Changing a nanobody against a Gemella DUF1292 protein

The target is a DUF1292 domain-containing protein from Gemella, possibly just one domain of it.

Target sequence: MISEKFKEYIFIDEENDIIKGRMVRYRFPNGYGASVIEGEDSYGLELLVLEFSESDYGDTATEFTDDVMGFIDDEELDEILERISRLGEDGKEDS

Starting nanobody (the binder), numbered sequentially along its chain: QVQLQESGGGLVQAGGSLRLSCAASGSTSSISFMGWYRQAPGKEREFVAGINSHGTTYYADSVKGRFTISRDNDTVYLQMNSLKPEDTAVYYCAARALLTSPRSLFTHYWGQGTQVTVSS

The two are predicted to dock like this:
């Protein structure tokens, strides 16, 4: 659940009683990030896309999804984090 | 867009076997996960088995050792052995696709379902 490629973007790494497991949060310079969990009842890693427009802790990025992405292994985690880190790049001058 | 087509359902006696297939078509290069869910009458839909784009497999505890998921290109198969009456359900294929859109990271697709009936 710790991405060696993106570990410098981790701002939270803690045990979380609500999920009964570990939670790691990533924040990227583009204003998006990810909450990654591995809990007692999870299938692989579970990931929620975050936005930081209203809080430094992050809120669900509802424009992309309102649900958790499960069934993630460490290899796929790197791919997903890469995509989140590039959100807005292709269209940022158009908006 | 991705379309999912299930096949292989049917009626089988307890202890028997069935093999479900799910063929994905359309923009399939973006699929990061494919799997099977099932729903029995009066129950909530539950996860059965899945496989990600790197070949990692996941199984619900109720099917471990009896069901095997595999993938060949854009088609996933669920080999169901040692079937029990409690395996009776509509089985749905599902896929998760990662998008390159700046406004949407991923989406889900569902098949129409295939009936599996296990008689005692």
């Amino acid at each position: 659940m710790i991405s060696e490629k993106f570990k410098e973007y981790i701002f939270i790494d803690e045990e979380n009683d609500i999920i009964k497991g570990r939670m790691v949060r990533y924040r990227f310079p583009n204003g998006y990030g990810a909450s990654v969990i591995e809990g007692e009842d999870s299938y692989g890693l579970e990931l929620l896309v975050l936005e930081f427009s209203e809080s430094d802790y992050g809120d669900t990025a509802t424009e992309f999804t309102d649900d958790v992405m499960g069934f993630i292994d460490d290899e796929e985690l790197d791919e997903i984090l890469e995509r989140i880190s590039r959100l807005g790049e292709d269209g940022k001058e158009d908006s | 867009q991705v379309q999912l087509q299930e096949s292989g359902g049917g009626l089988v006696q307890a202890g028997g076997s069935l093999r479900l297939s799910c063929a994905a078509s359309g923009s399939t290069s973006s699929i990061s996960f494919m799997g099977w869910y099932r729903q029995a009458p009066g129950k909530e839909r539950e996860f059965v088995a899945g496989i990600n784009s790197h070949g990692t497999t996941y199984y619900a505890d109720s099917v471990k050792g009896r069901f095997t998921i595999s993938r060949d290109n854009d088609t996933v198969y669920l080999q169901m052995n040692s079937l029990k009456p409690e395996d009776t359900a509509v089985y749905y294929c599902a896929a998760r696709a990662l998008l390159t859109s700046p406004r949407s990271l991923f989406t889900h697709y569902w098949g129409q379902g295939t009936q599996v009936t296990v008689s005692s």

All structures and binding effects described here are computed predictions, and none has been measured.

Each mutant is built on and compared with the template, the best design so far. The first carries L99H in the binder's CDR3 loop, where L99 hydrogen-bonds through its backbone to the target's R83. Would L99H likely compromise the binder's hold on the target? Unlikely; the predicted hold stays about the same, and the template stands. H99 keeps the bond, probably because a backbone contact asks little of the side chain, though binder L105 loses touch with target I84.

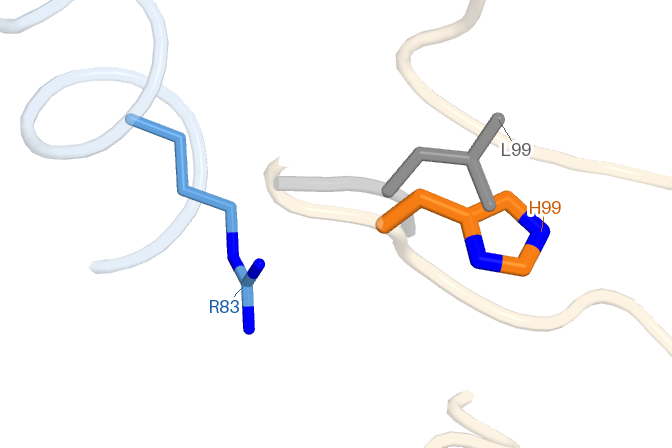
L99H beside target R83, with the old side chain in gray, the new one in orange and target residues in blue. These views use one predicted model apiece and draw its polar contacts as dashes; the description keeps to bonds found in a majority of the models.

Y58, in the binder's CDR2, rests against the target's aromatic loop residues Y43 and F71. Is the binder worse after Y58H? Yes, it is predicted to bind worse. H58 reaches F71 but not Y43, and a new contact between binder L98 and target E79 does not compensate. The smaller, more polar ring probably covers this aromatic patch less well.

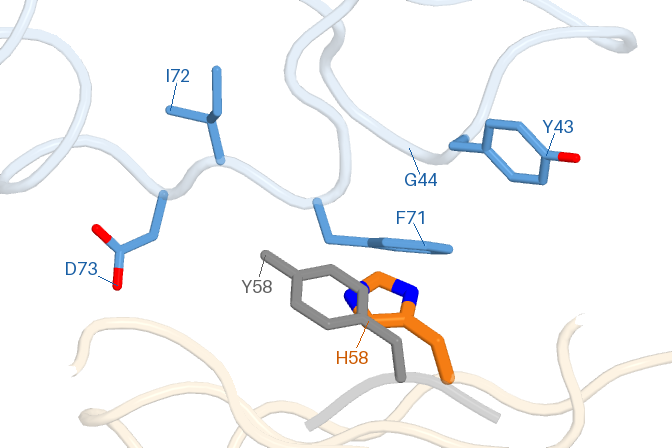
Y58H with target Y43, F71 and their neighbors.

S104 in CDR3 only grazes the target's F64. Suppose S104A were present: would the binder become poorer? No, it is predicted to be about as good as before, and the change is not kept. Alanine grazes F64 too, so the serine hydroxyl seems to contribute little.

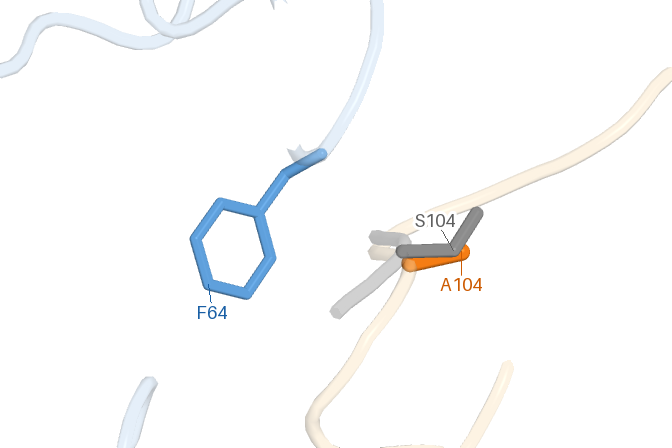
S104A near target F64.

The next mutant combines Y58A, L105Y and F106Y. In the template, Y58 lies against target Y43 and F71, while in CDR3 L105 touches M69, R83 and I84, and F106 touches T65 and M69. Do these changes damage the interface? Yes, predicted binding suffers greatly, and no reliable bound arrangement emerges. Removing the ring at 58 or crowding the site at 105 could be responsible, but the three changes cannot be separated here.

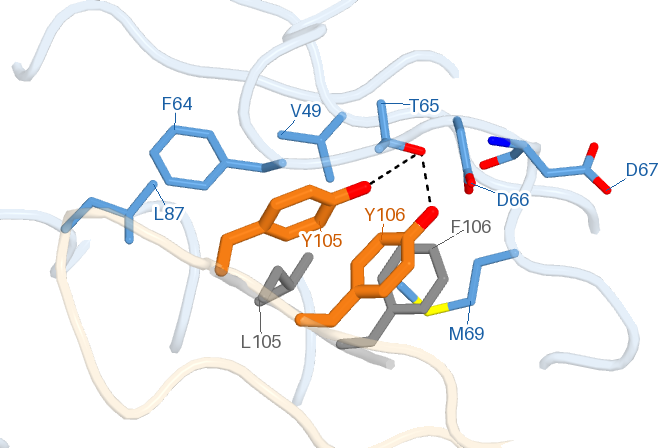
L105Y and F106Y with target residues including F64, T65, M69 and L87.

Now take F106Y alone, at the CDR3 ring that sits against target T65 and M69. Is this mutant a weaker or stronger partner? Stronger, the prediction says, and it becomes the template. Y106 keeps both contacts and adds a hydrogen bond to T65, while binder P102 gains a backbone bond to target G88. Tyrosine plausibly suits this polar loop by offering a hydroxyl without giving up the ring. F106Y by itself therefore does not explain the previous mutant's collapse.

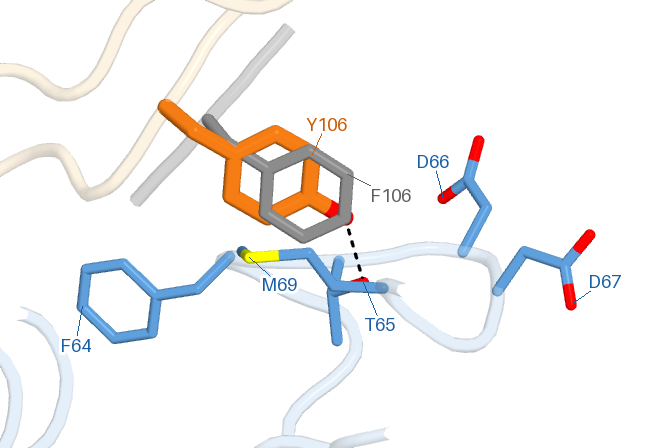
F106Y beside target T65, M69 and the surrounding loop.

Binder N52, in CDR2, hydrogen-bonds to target D73. Y58 covers Y43 and F71 and now also bonds to the F71 backbone, and Y106 holds T65 and M69. Do N52T, Y58P and Y106R together improve binding? No, they make predicted binding far worse, leaving no dependable placement on the target. Two contact rings vanish at once, and proline may distort the backbone, but no single change can be blamed.

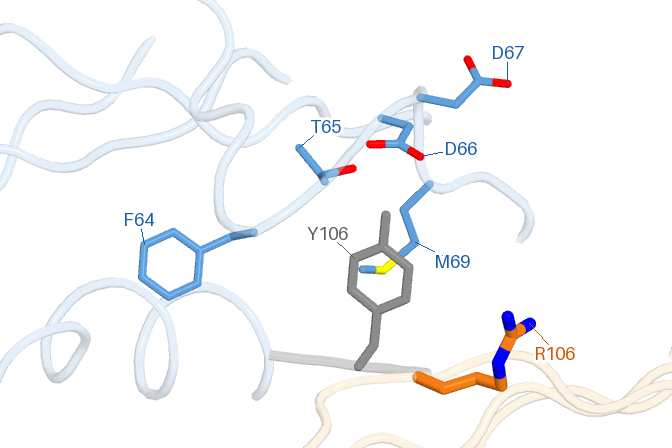
Y106R near target F64 to D67 and M69, with the mutant laid onto the earlier design's pose.

Another mutant brings Y58W, Y59M and R96Y. Binder Y58 engages Y43 and F71, and Y59 merely brushes Y43. R96, in CDR3, touches target M69, bonds to the G70 backbone and forms a salt bridge with E76. Would this set likely compromise the hold? Yes, the predicted hold weakens.

W58 touches Y43, G44 and F71 but lacks the backbone bond, M59 still brushes Y43, and Y96 touches only F71. Binder H108 gains contact with target D67, but the links from S32 to E76, L98 to R83 and P102 to G88 go. Losing arginine's charge beside an acidic surface may be part of the cost.

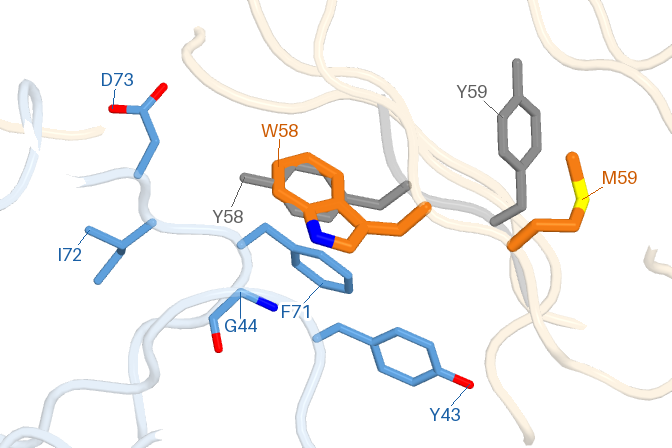
Y58W and Y59M with target Y43, G44 and F71 to D73.

F33, in the binder's CDR1, lies against the target's F71. Is the binder worse after F33Y? Yes, it is expected to bind worse. Y33 still meets F71, so the contacts do not explain the loss. Perhaps the added hydroxyl sits where it finds neither room nor a partner.

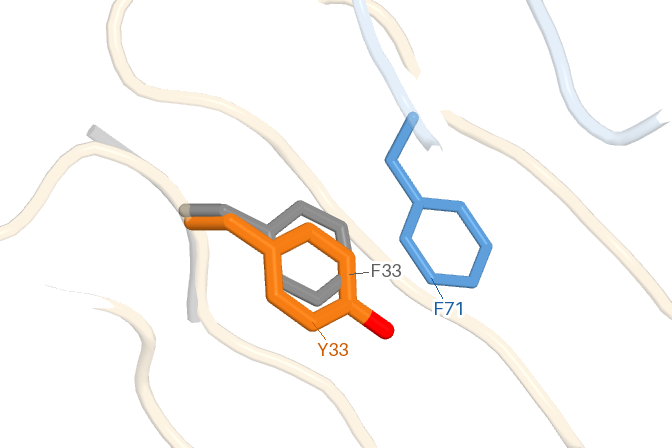
F33Y against target F71.

In CDR3, T100 skims target R83, P102 bonds to the G88 backbone and touches D90, and T107 has no lasting contact. Suppose T100G, P102G and T107G were present: would the binder become poorer? Yes, a poorer one in the prediction, and its position shifts. G100 now bonds to target T60, G102 bonds to R25 and G58, and G107 grazes I18. Binder H54, Y58 and L98 each lose a contact. Three glycines probably loosen a loop whose shape helps seat the binder.

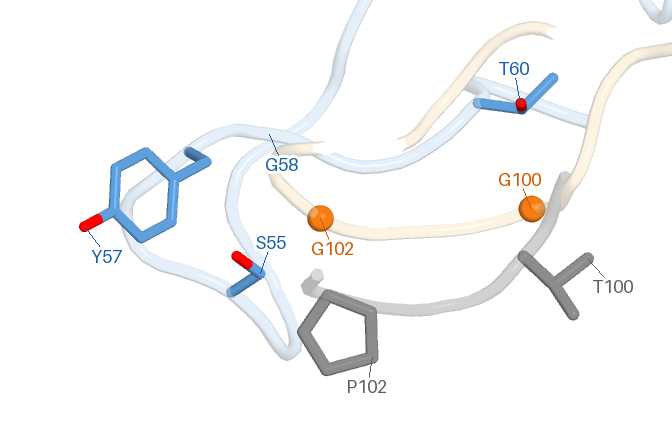
P102G and T100G near target S55, Y57, G58 and T60, with the old binder laid onto the new pose.

S32 in CDR1 hydrogen-bonds to E76 on a target helix. Does S32Q damage the interface? No, predicted binding holds about level, and the template stays. The longer Q32 keeps the bond, leans on E76 and reaches the F71 backbone. Binder N52 and S53 also bond to E76, and L105 gains contact with M69, but R96 loses its salt bridge. The gains and the loss may roughly cancel.

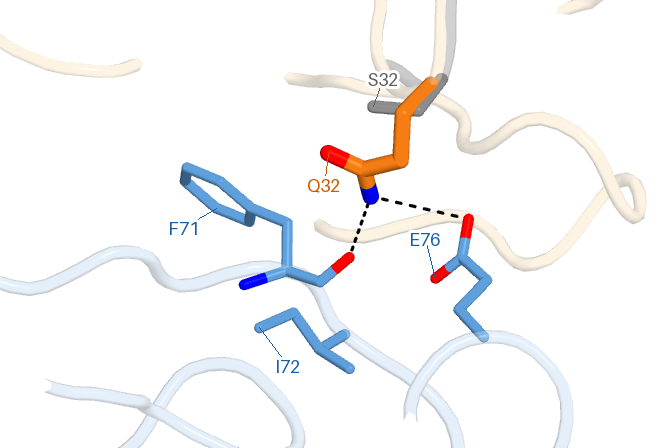
S32Q with target F71, I72 and E76.

Next come H54Y, R96F and S104L. H54, in CDR2, bonds to target E75 and touches E75 and E76. R96 engages M69, G70 and E76, and S104 lies at the fringe of F64 and L87. Is this mutant a weaker or stronger partner? Weaker, as modelled.

Y54 stays against both glutamates but bonds to E79 instead, F96 touches only F71, and L104 makes just glancing contacts. The bonds from binder S32 to E76, L99 to R83 and P102 to G88 disappear. An aromatic at 96 again accompanies a loss, though it is never tested alone.

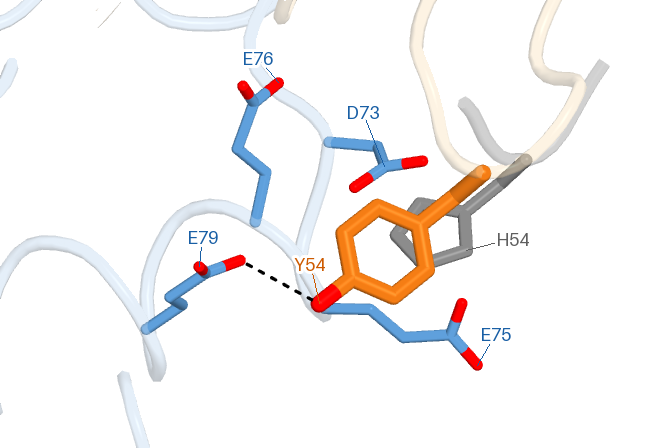
H54Y with target D73, E75, E76 and E79.

F33E puts an acid in place of the CDR1 ring that meets target F71. Does it improve binding? No, predicted binding is far worse, with no trustworthy complex. Glutamate likely fails to cover F71, and it brings negative charge toward an already acidic target.

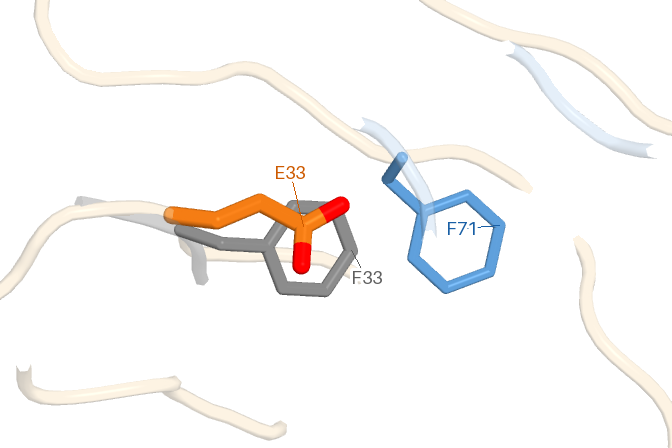
F33E at target F71.

H54M replaces the CDR2 histidine that bonds to target E75 and lies along E75 and E76. Would it likely compromise the hold? Yes, the predicted hold loosens. M54 touches D73 and E75 but makes no hydrogen bond. A greasy side chain is probably a poor match for this cluster of acids.

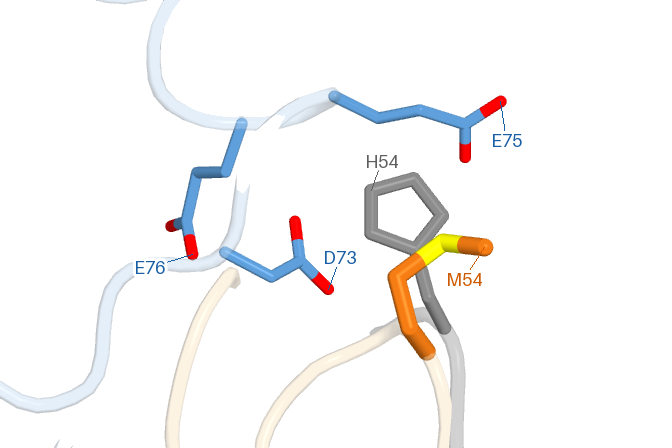
H54M beside target D73, E75 and E76.

Binder Y59 brushes target Y43, L98 rests on the helix residues E79, I80 and R83, and Y106 holds T65 and M69. Is the binder worse after Y59A, L98F and Y106R? Yes, it is predicted to bind worse. A59 remains peripheral, F98 keeps I80 and R83 but not E79, and R106 only skims D66. The bond from binder P102 to target G88 also goes. Losing the tyrosine's contacts is a plausible cause, and nearby acids apparently do not guarantee arginine a salt bridge.

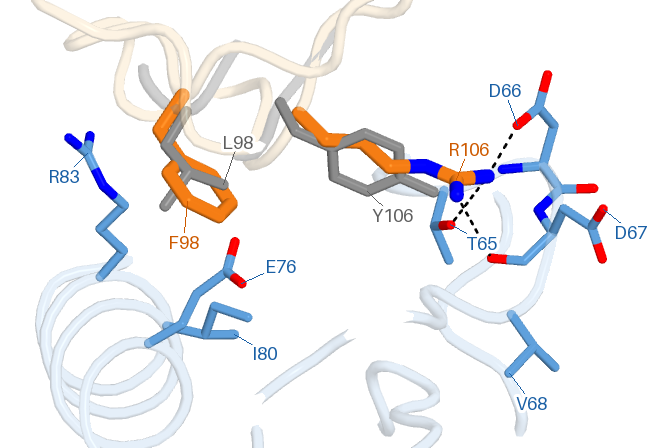
L98F and Y106R with target residues including T65, D66, I80 and R83.

Binder S32 bonds to target E76, Y59 sits at the edge of Y43, and L99 bonds through its backbone to R83. Suppose S32Q, Y59F and L99H were present: would the binder become poorer? No, it is predicted to be better, and all three changes enter the template.

Q32 again engages E76 and the F71 backbone, N52 and S53 join in at E76, and R96 gives up its salt bridge. F59 and H99 keep their predecessors' contacts. S32Q and L99H were each about neutral alone, and Y59F has no separate test, so the gain belongs to the combination and the contacts do not clearly explain it.

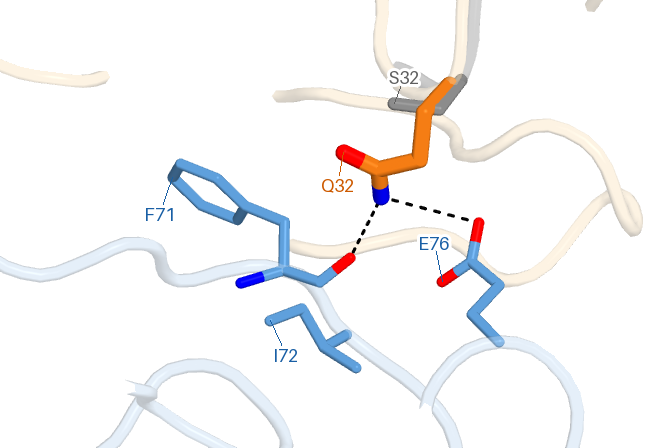
S32Q with target F71, I72 and E76.

F33V places a small, branched side chain where the CDR1 phenylalanine meets target F71. Does it damage the interface? Yes, predicted binding suffers severely, and the binder finds no convincing position. Valine is hydrophobic but probably too short. Together with the tyrosine and glutamate results, this suggests that the site wants a large ring with no polar group.

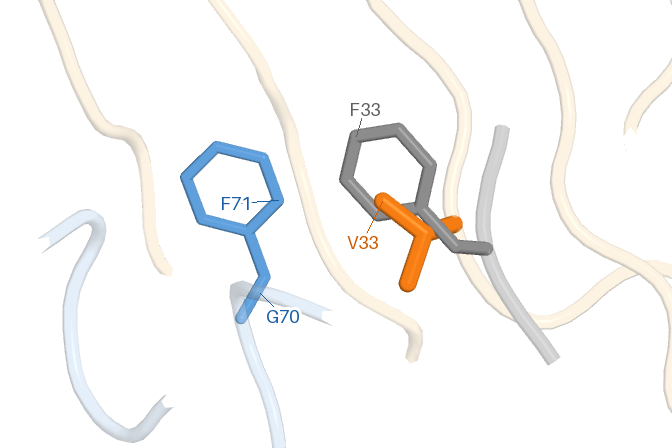
F33V near target G70 and F71.

In the current template, binder H54 bonds to target D73 and lies against E75 and E76. Is the H54N mutant a weaker or stronger partner? Much weaker, by prediction, with no credible bound structure. Asparagine can donate hydrogen bonds, so that ability alone seems insufficient. Since methionine also falls short, as does the mutant containing tyrosine, histidine may offer a particular mix of size, shape and polarity.

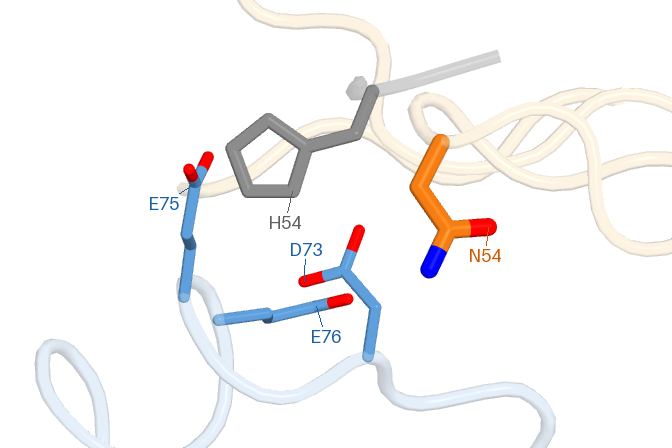
H54N with target D73, E75 and E76.

H108, in CDR3, makes no lasting contact with the target. Does H108N improve binding? Yes, in the prediction, and the change is kept. N108 makes no lasting contact either, so the interface contacts offer no explanation. An indirect effect on the loop's shape is possible.

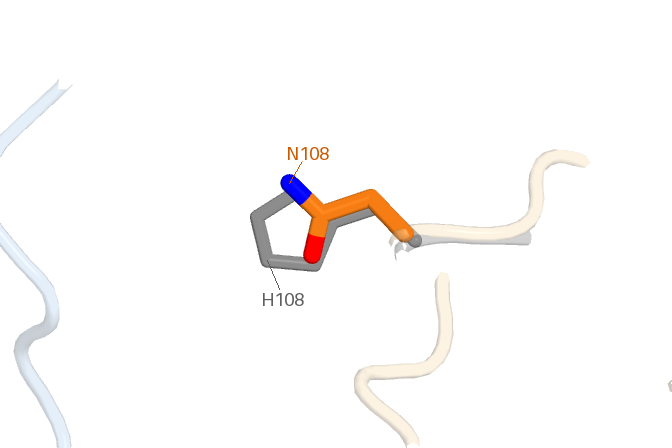
H108N, with no target residue close enough to be drawn.

This last template is the best design overall. It carries S32Q, Y59F, L99H, F106Y and H108N, has a confidently modelled interface, and is predicted to bind far better than the start.

Final sequence: QVQLQESGGGLVQAGGSLRLSCAASGSTSSIQFMGWYRQAPGKEREFVAGINSHGTTYFADSVKGRFTISRDNDTVYLQMNSLKPEDTAVYYCAARALHTSPRSLYTNYWGQGTQVTVSS

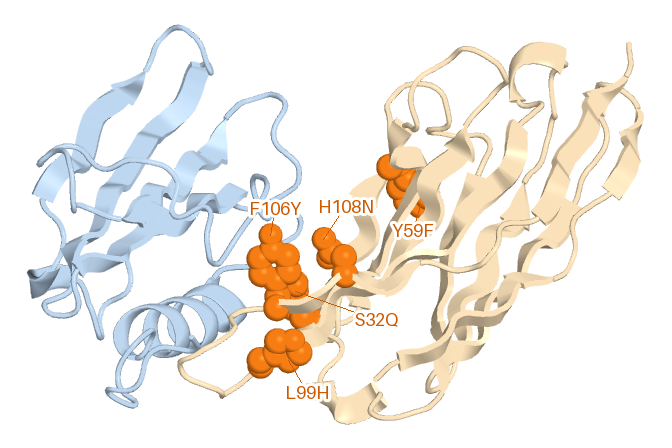
The final complex, with the target in pale blue, the binder in pale orange and the changed side chains as orange spheres.

What does this target want from a binder? The predictions favor aromatic cover for its F71 and Y43, with phenylalanine at binder position 33 and tyrosine at 58, alongside the unchanged framework residue F47. Facing the acidic D73, E75 and E76, they favor histidine at 54 within a group of hydrogen-bonding side chains: Q32, N52 and S53.

In CDR3, the predictions favor tyrosine at 106, which both rests on target T65 and M69 and bonds to T65. The best design also keeps R96 against M69 and G70, L98 and L105 against the helix around R83, P102 at G88, and R103 in a salt bridge with D94, although none of these is tested alone. Positions 99 and 104 tolerate the single changes tried, and asparagine is favored at 108 for reasons unknown.

The predictions argue against shrinking, charging or hydroxylating F33, against replacing H54, and against a smaller ring at 58. With less certainty, because the changes came in groups, they also discourage aromatics at 96, arginine at 106 and multiple glycines in CDR3.